Engineer: The target is a DUF4142 domain-containing protein from Cytophagales, with this sequence: MKRITRIFPLFIAGVVAFSCGPKKVENTNEVAEEANEEKFEDRKDEKDAAFVAETVASNYAEISLAILAKEKSNNPEVKEIAQELEAGHNKILGELQSFASAKVITVPTEANDAEQKTIEKLREEKDVQEFNKKWSKELVDKHEKSIKEFEARLEKTQDADLKIWIEQTLPHLREHLDKVKALESNVTASR

The starting binder is: MSEEELEELLEAVKERMKAVQKEIEEVMRRDGSDSEEAQILKGILKDLNNLAIKVQLEIMRLRAQ

Predicted structure:
């Protein structure tokens, strides 16, 4: 009965335009912030949109950190937890994208600049034991920050869908935090 | 696909997402947020977002190697 949806995906999949455009690539986090401020200005929806976009960026960062640890670490516990984090944050990222699409919230396609700098510093760490320590501490700090941001948004949001999603997601973030805290203790206590 | 080819694909997807978002906003202004056309376009935006995730994840995997 409805046939329009299949036409658009096929057009996109079948055409890739080569571009020799400007070498300056705008960070998609800045693009999303500007777009959401313009479209949601003067409404509480703008604060919800900012939260969604920033959380998308944070999940790209967490997935990138997980992929990096699976490649660089020699510690089986680090690799196991990295695999769990990658899977969990990939699920969160997909849910956020679905929410953003439904609400017409512009989201980034990458971690923010500060997060990218942190990832690059960890990539450049040549001492695998220092990598494990710094990686685990970074994941603890990011989860503590995320939980606080989720709790604050939960208290303020008037969007029922976002409220339910935050309530369902917080237990998973707290489980992640417990695991990365235990990991950090183990890799730091190697004496 | 090479990392460069994936980056070009990601740029194309991002441009299409921007165009679709603009179209959704126009349709919502004209016909309301719950119109059938707006809902179809939101579905397309969801598919484009999912594609962007898949492409970006593959770029990340290549860069980690």

Analyst: Every structure and change in binding discussed here is predicted, not measured.

Engineer: What does the binder replacement M60I do?

Analyst: M60, in the binder's second helix, rests against target Y60 and S64. The variant ranks higher and becomes the baseline. I60 keeps S64 and trades Y60 for I67, while the binder shifts and its R61 loses a salt bridge to target E86. A compact, branched side chain may fit this helical surface better than flexible methionine.

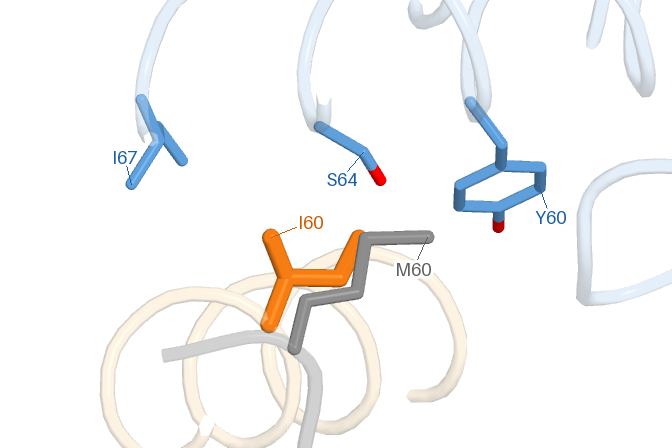
M60I, with the old side chain in gray, the new one in orange and target Y60, S64 and I67 in blue. Here and below, any dashes link polar atoms that lie close in one sampled model; the discussion ignores those that don't recur across predictions.

Engineer: How about K42G with A52R?

Analyst: Both lie in the second helix, where K42 hydrogen-bonds to the backbone of target A102 and A52 grazes target Y60 and T109. The pair ranks far lower, with no reliable placement on the target. Glycine may loosen the helix and arginine may crowd the interface, but their effects can't be separated.

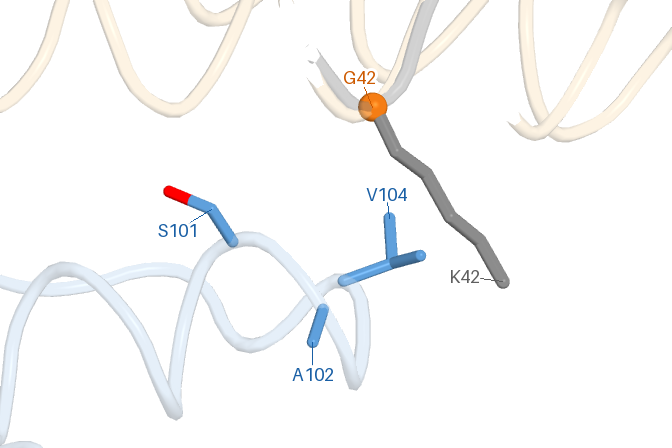
K42G, overlaid on the earlier design's pose, near target S101, A102 and V104.

Engineer: And E7F with Q56A?

Analyst: E7, in the first helix, has no lasting target contact. Q56, in the second, lies against target Y60 and T109 and hydrogen-bonds to the T109 backbone. This trial ranks lower. A56 retains only Y60, and F7 reaches target V25. The binder shifts, bringing its L10 to T109 and its L57 to Y60, while its Q21 loses packing against target T106. The missing backbone bond is a plausible cause, though neither replacement is tested alone.

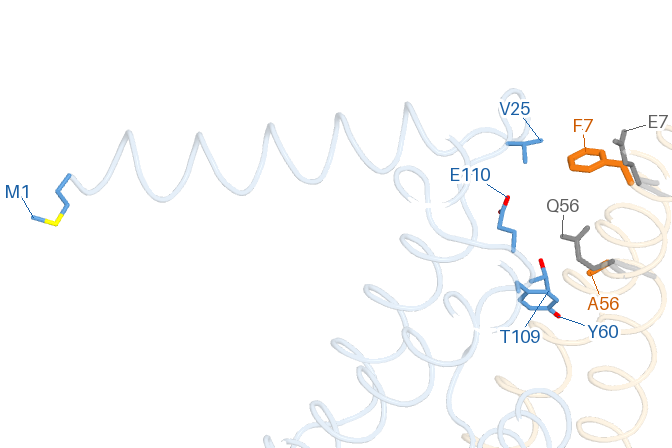
Q56A and E7F, with target V25, Y60 and T109.

Engineer: What happens with E8I?

Analyst: E8 sits in the first helix without engaging the target. The ranking is essentially unchanged, so the baseline stays. Isoleucine finds no steady partner either, which probably explains the indifference.

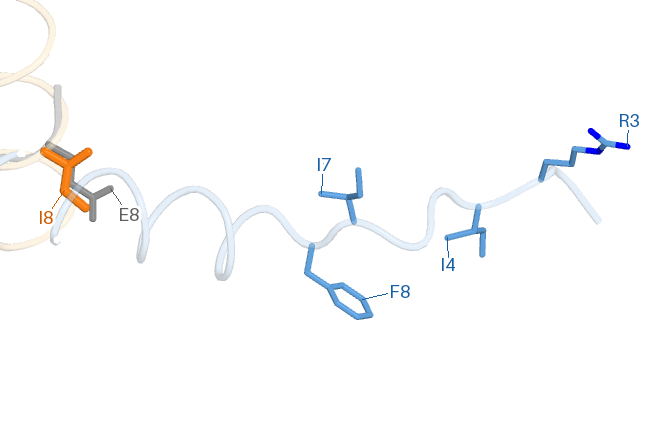
E8I, with target R3, I4, I7 and F8.

Engineer: What about E5H and L57S together?

Analyst: E5, in the first helix, makes no consistent contact, whereas L57, in the second, leans on target I63. The variant ranks far lower, and its position on the target is uncertain. I suspect that small, polar serine can't supply leucine's hydrophobic contact, although E5H could contribute.

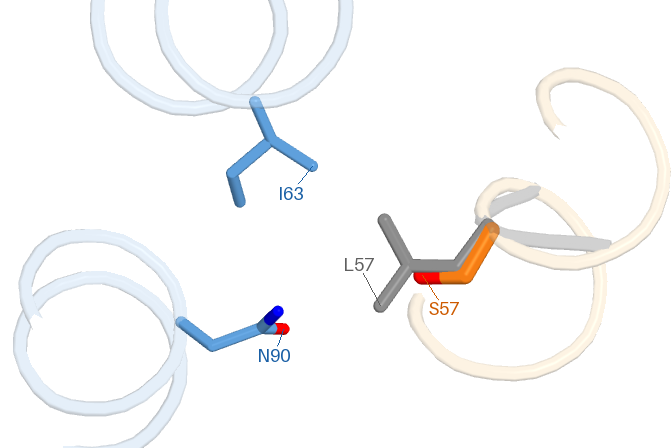
L57S, overlaid on the earlier design's pose, beside target I63 and N90.

Engineer: How does L45V fare?

Analyst: L45, in the second helix, sits against target S101. Valine ranks lower. It only brushes S101, the binder moves, and binder Q21 loses its packing against target T106. Valine may be too short to fill the space, and it is also less suited to a helix.

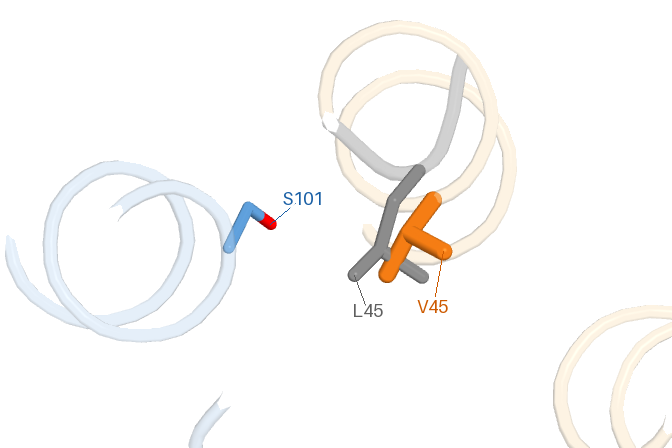
L45V beside target S101.

Engineer: And K46R?

Analyst: K46, also in the second helix, has only glancing contact with target S98 and S101. The replacement ranks about level and isn't kept. Arginine touches the same serines just as lightly, so exchanging these positive side chains seems to add nothing.

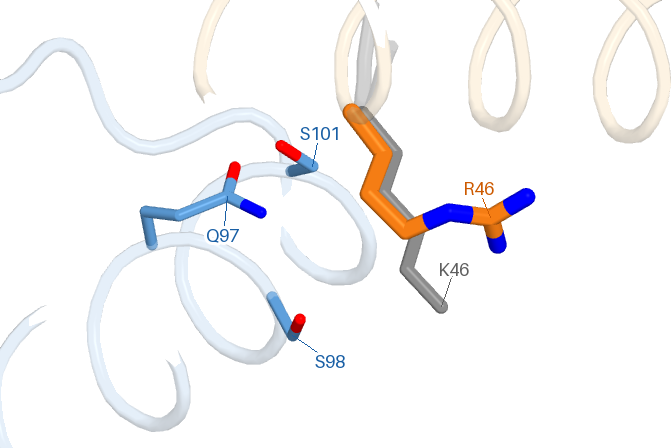
K46R, with target Q97, S98 and S101.

Engineer: What does E25A do?

Analyst: E25, in the first helix, forms a salt bridge with target K39. The ranking hardly moves, and the baseline keeps glutamate. Alanine has no stable contact, but binder K42 settles against target V104 and binder K46 against S101. Those contacts may compensate, or the bridge may be worth little, as is common near solvent.

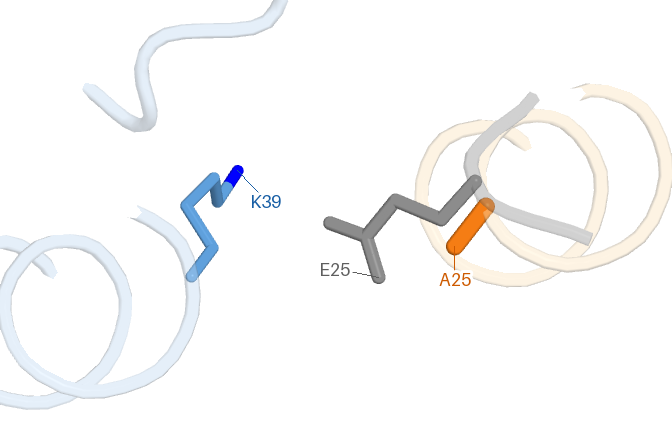
E25A beside target K39.

Engineer: What comes of pairing Q21V with I53V?

Analyst: Q21, in the first helix, touches and hydrogen-bonds to target T106. I53, in the second, lies against target L93 and Q97. The pair ranks about the same and is left behind. V21 skims target K39 and V104, V53 keeps isoleucine's partners, and a shift gives binder K46 packing and a backbone hydrogen bond with target S101. The T106 bond looks dispensable, at least in this combination.

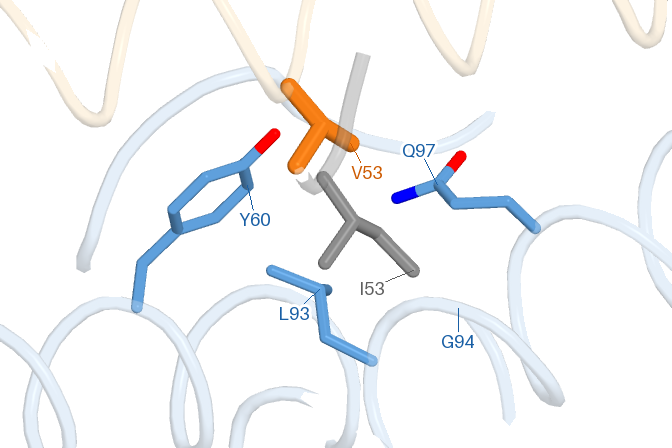
I53V, with target Y60, L93, G94 and Q97.

Engineer: How about E4M with K46S?

Analyst: E4, early in the first helix, has no regular partner, and K46 lightly touches target S98 and S101. There is no real change in rank, so neither replacement is kept. M4 stays unengaged, while S46 hydrogen-bonds to target Q97. That bond may merely replace one with water.

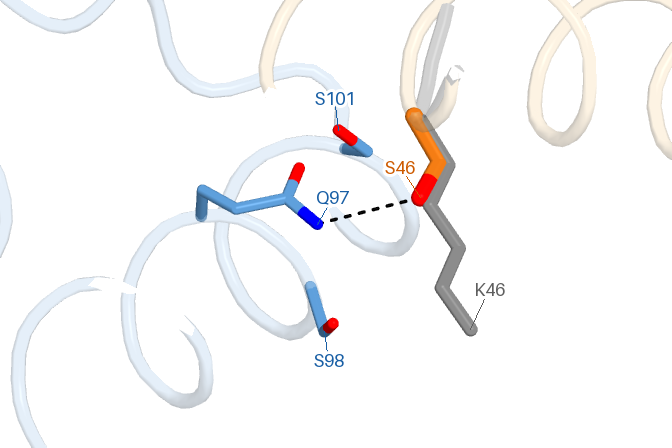
K46S, with target Q97, S98 and S101.

Engineer: What does L45N give?

Analyst: It replaces the leucine lying against target S101, and it ranks lower. Asparagine scarcely reaches S101. As the binder shifts, its M28 meets target V104 and its K46 meets S101, but its K42 loses the bond to the target's A102 backbone. Taken with valine, this suggests that the position needs leucine's reach and nonpolar bulk, even opposite a serine.

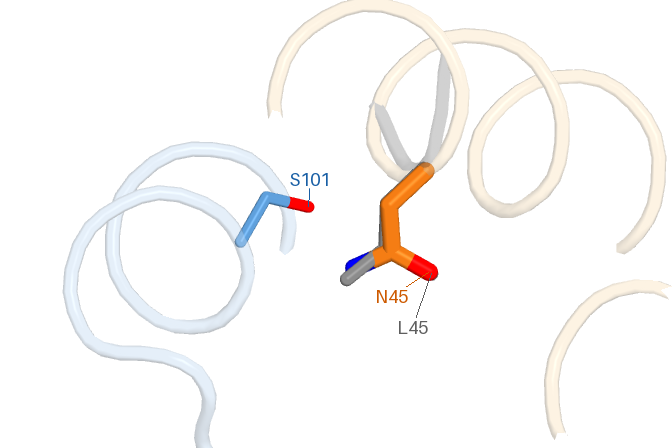
L45N near target S101, with the old binder overlaid on the new pose.

Engineer: And A52H alone?

Analyst: A52 makes only faint contact with target Y60 and T109. Histidine ranks far lower, and no dependable bound arrangement emerges. There is probably room for only a small side chain, which would also fit the trial containing A52R. A residue with little contact isn't necessarily free to grow.

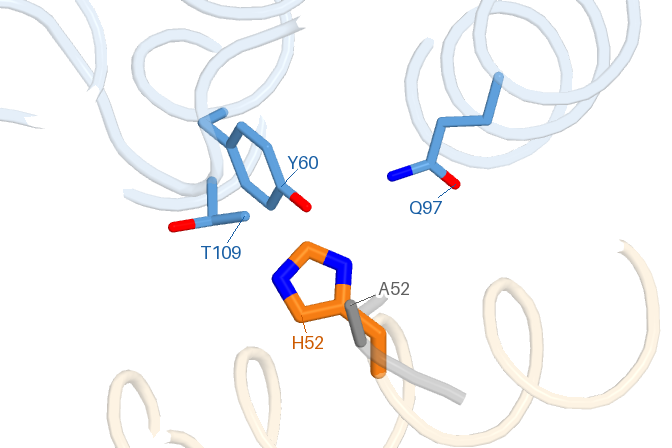
A52H, with target Y60, Q97 and T109.

Engineer: What about L57H?

Analyst: L57 is the binder's contact with target I63. This variant ranks far lower and can't be placed with confidence. Here the loss belongs to position 57 alone. Like serine, histidine is more polar than leucine, and its ring probably makes a poor partner for the aliphatic I63.

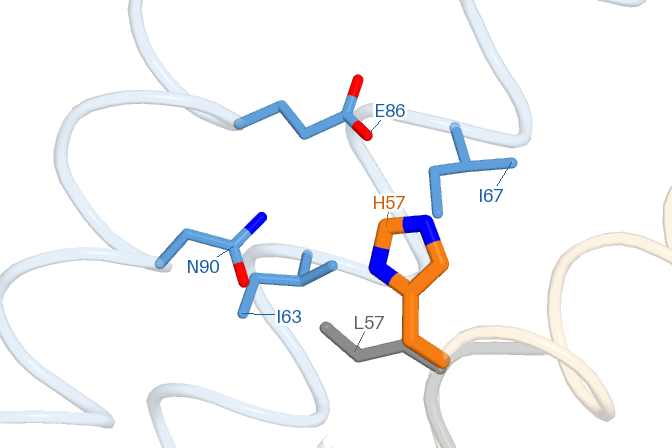
L57H, overlaid on the earlier design's pose, with target I63, I67, E86 and N90.

Engineer: How do K14R and Q21I do together?

Analyst: Both are in the first helix, with K14 against target T28 and T109, and Q21 touching and hydrogen-bonding to T106. The pair ranks higher and joins M60I in the baseline. R14 keeps lysine's contacts and adds a hydrogen bond to T109, while I21 gives up T106 for target V104. Binder L10 also meets T109, and binder K18 forms a salt bridge with target E26, though binder E15 brings a like charge near E26. Arginine's hydrogen bonding and isoleucine's hydrophobic contact could each help, but neither can be credited alone.

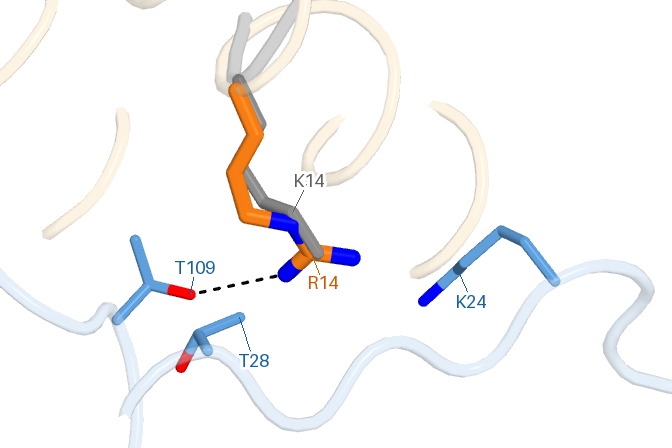
K14R, with target K24, T28 and T109.

Engineer: What happens with R61Y?

Analyst: R61, near the end of the second helix, rests on target I67. Tyrosine ranks about even with the new baseline and isn't adopted. It keeps I67 and hydrogen-bonds to target E86. Either side chain apparently covers I67 adequately, and the added bond brings no clear predicted gain.

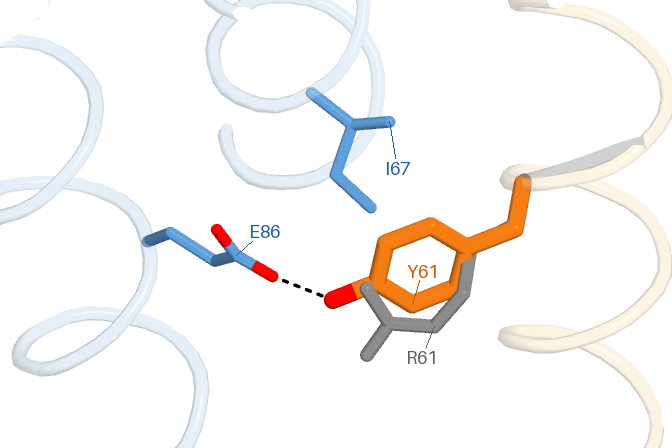
R61Y beside target I67 and E86.

Engineer: And K42E with L57F?

Analyst: K42 touches target A102 and hydrogen-bonds to its backbone, while L57 meets target I63. The result ranks far lower. The binder sits in a different pose, with E42 hydrogen-bonded to target S98 and F57 against target S64, I67 and L68. Glutamate can't donate lysine's hydrogen bond, and phenylalanine may be too bulky beside I63, so either could displace the binder.

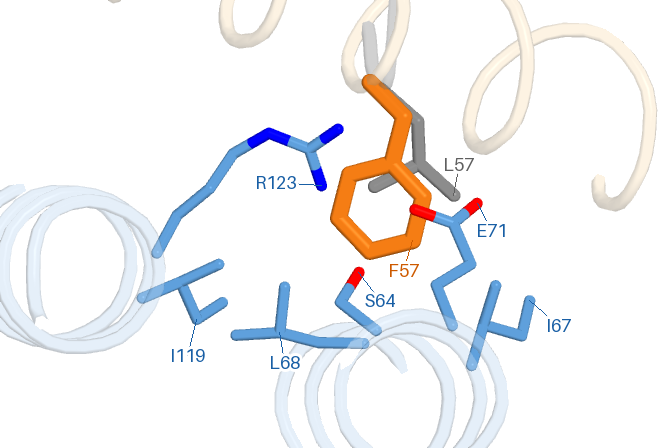
L57F near target S64, I67 and L68, with the old binder overlaid on the new pose.

Engineer: What about L57I with R61Y?

Analyst: L57 and R61 lie against target I63 and I67, respectively. The ranking stays about where it is, and the baseline stands. I57 just brushes target I63 and N90, while Y61 keeps I67 and hydrogen-bonds to target K70 and E86. Binder Q56 loses its packing against T109. Since R61Y alone is also neutral, position 57 appears to tolerate isoleucine, probably because it shares leucine's size and aliphatic character.

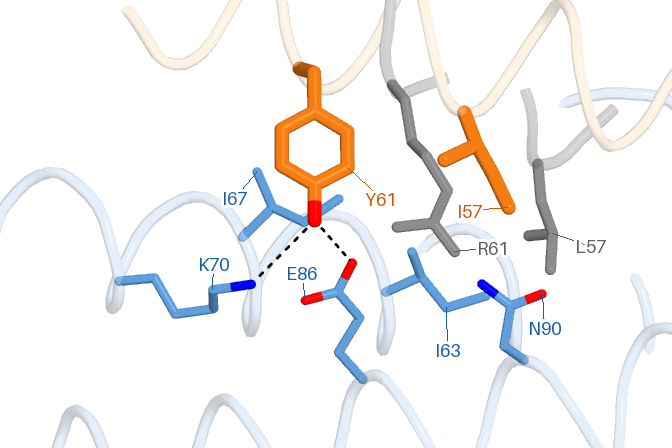
R61Y and L57I, with target I63, I67, K70, E86 and N90.

Engineer: Which design is best overall?

Analyst: The one carrying K14R, Q21I and M60I ranks far higher than the start and has a confidently predicted interface. Its sequence is: MSEEELEELLEAVRERMKAVIKEIEEVMRRDGSDSEEAQILKGILKDLNNLAIKVQLEIIRLRAQ

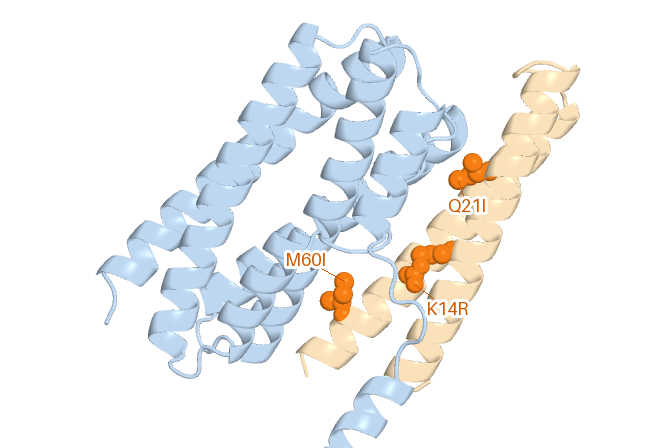
The whole final complex, with the target in pale blue, the binder in pale orange and the side chains that differ from the start as orange spheres.

Engineer: So what does this target want from a binder?

Analyst: Along the binder's second helix, the predictions favor aliphatic side chains of well-matched size: leucine at 45 against target S101, leucine or isoleucine at 57 by I63, and isoleucine at 60 against S64 and I67. Position 53 meets target L93 and Q97 as either isoleucine or valine, and 52 does best as a small alanine. They also favor keeping binder K42 and Q56, which hydrogen-bond to the target backbone at A102 and T109, although that evidence comes from paired replacements. Binder N49 bonds to target S101, but its importance is untested.

On the first helix, they favor arginine at 14 together with isoleucine at 21, facing target T109 and V104. The replacements tried at binder positions 4, 8, 25, 46 and 61 make little difference, even when they add a hydrogen bond or remove a salt bridge. For predicted binding, the things to avoid are bulk at 52, polar or aromatic side chains at 57, and shorter ones at 45.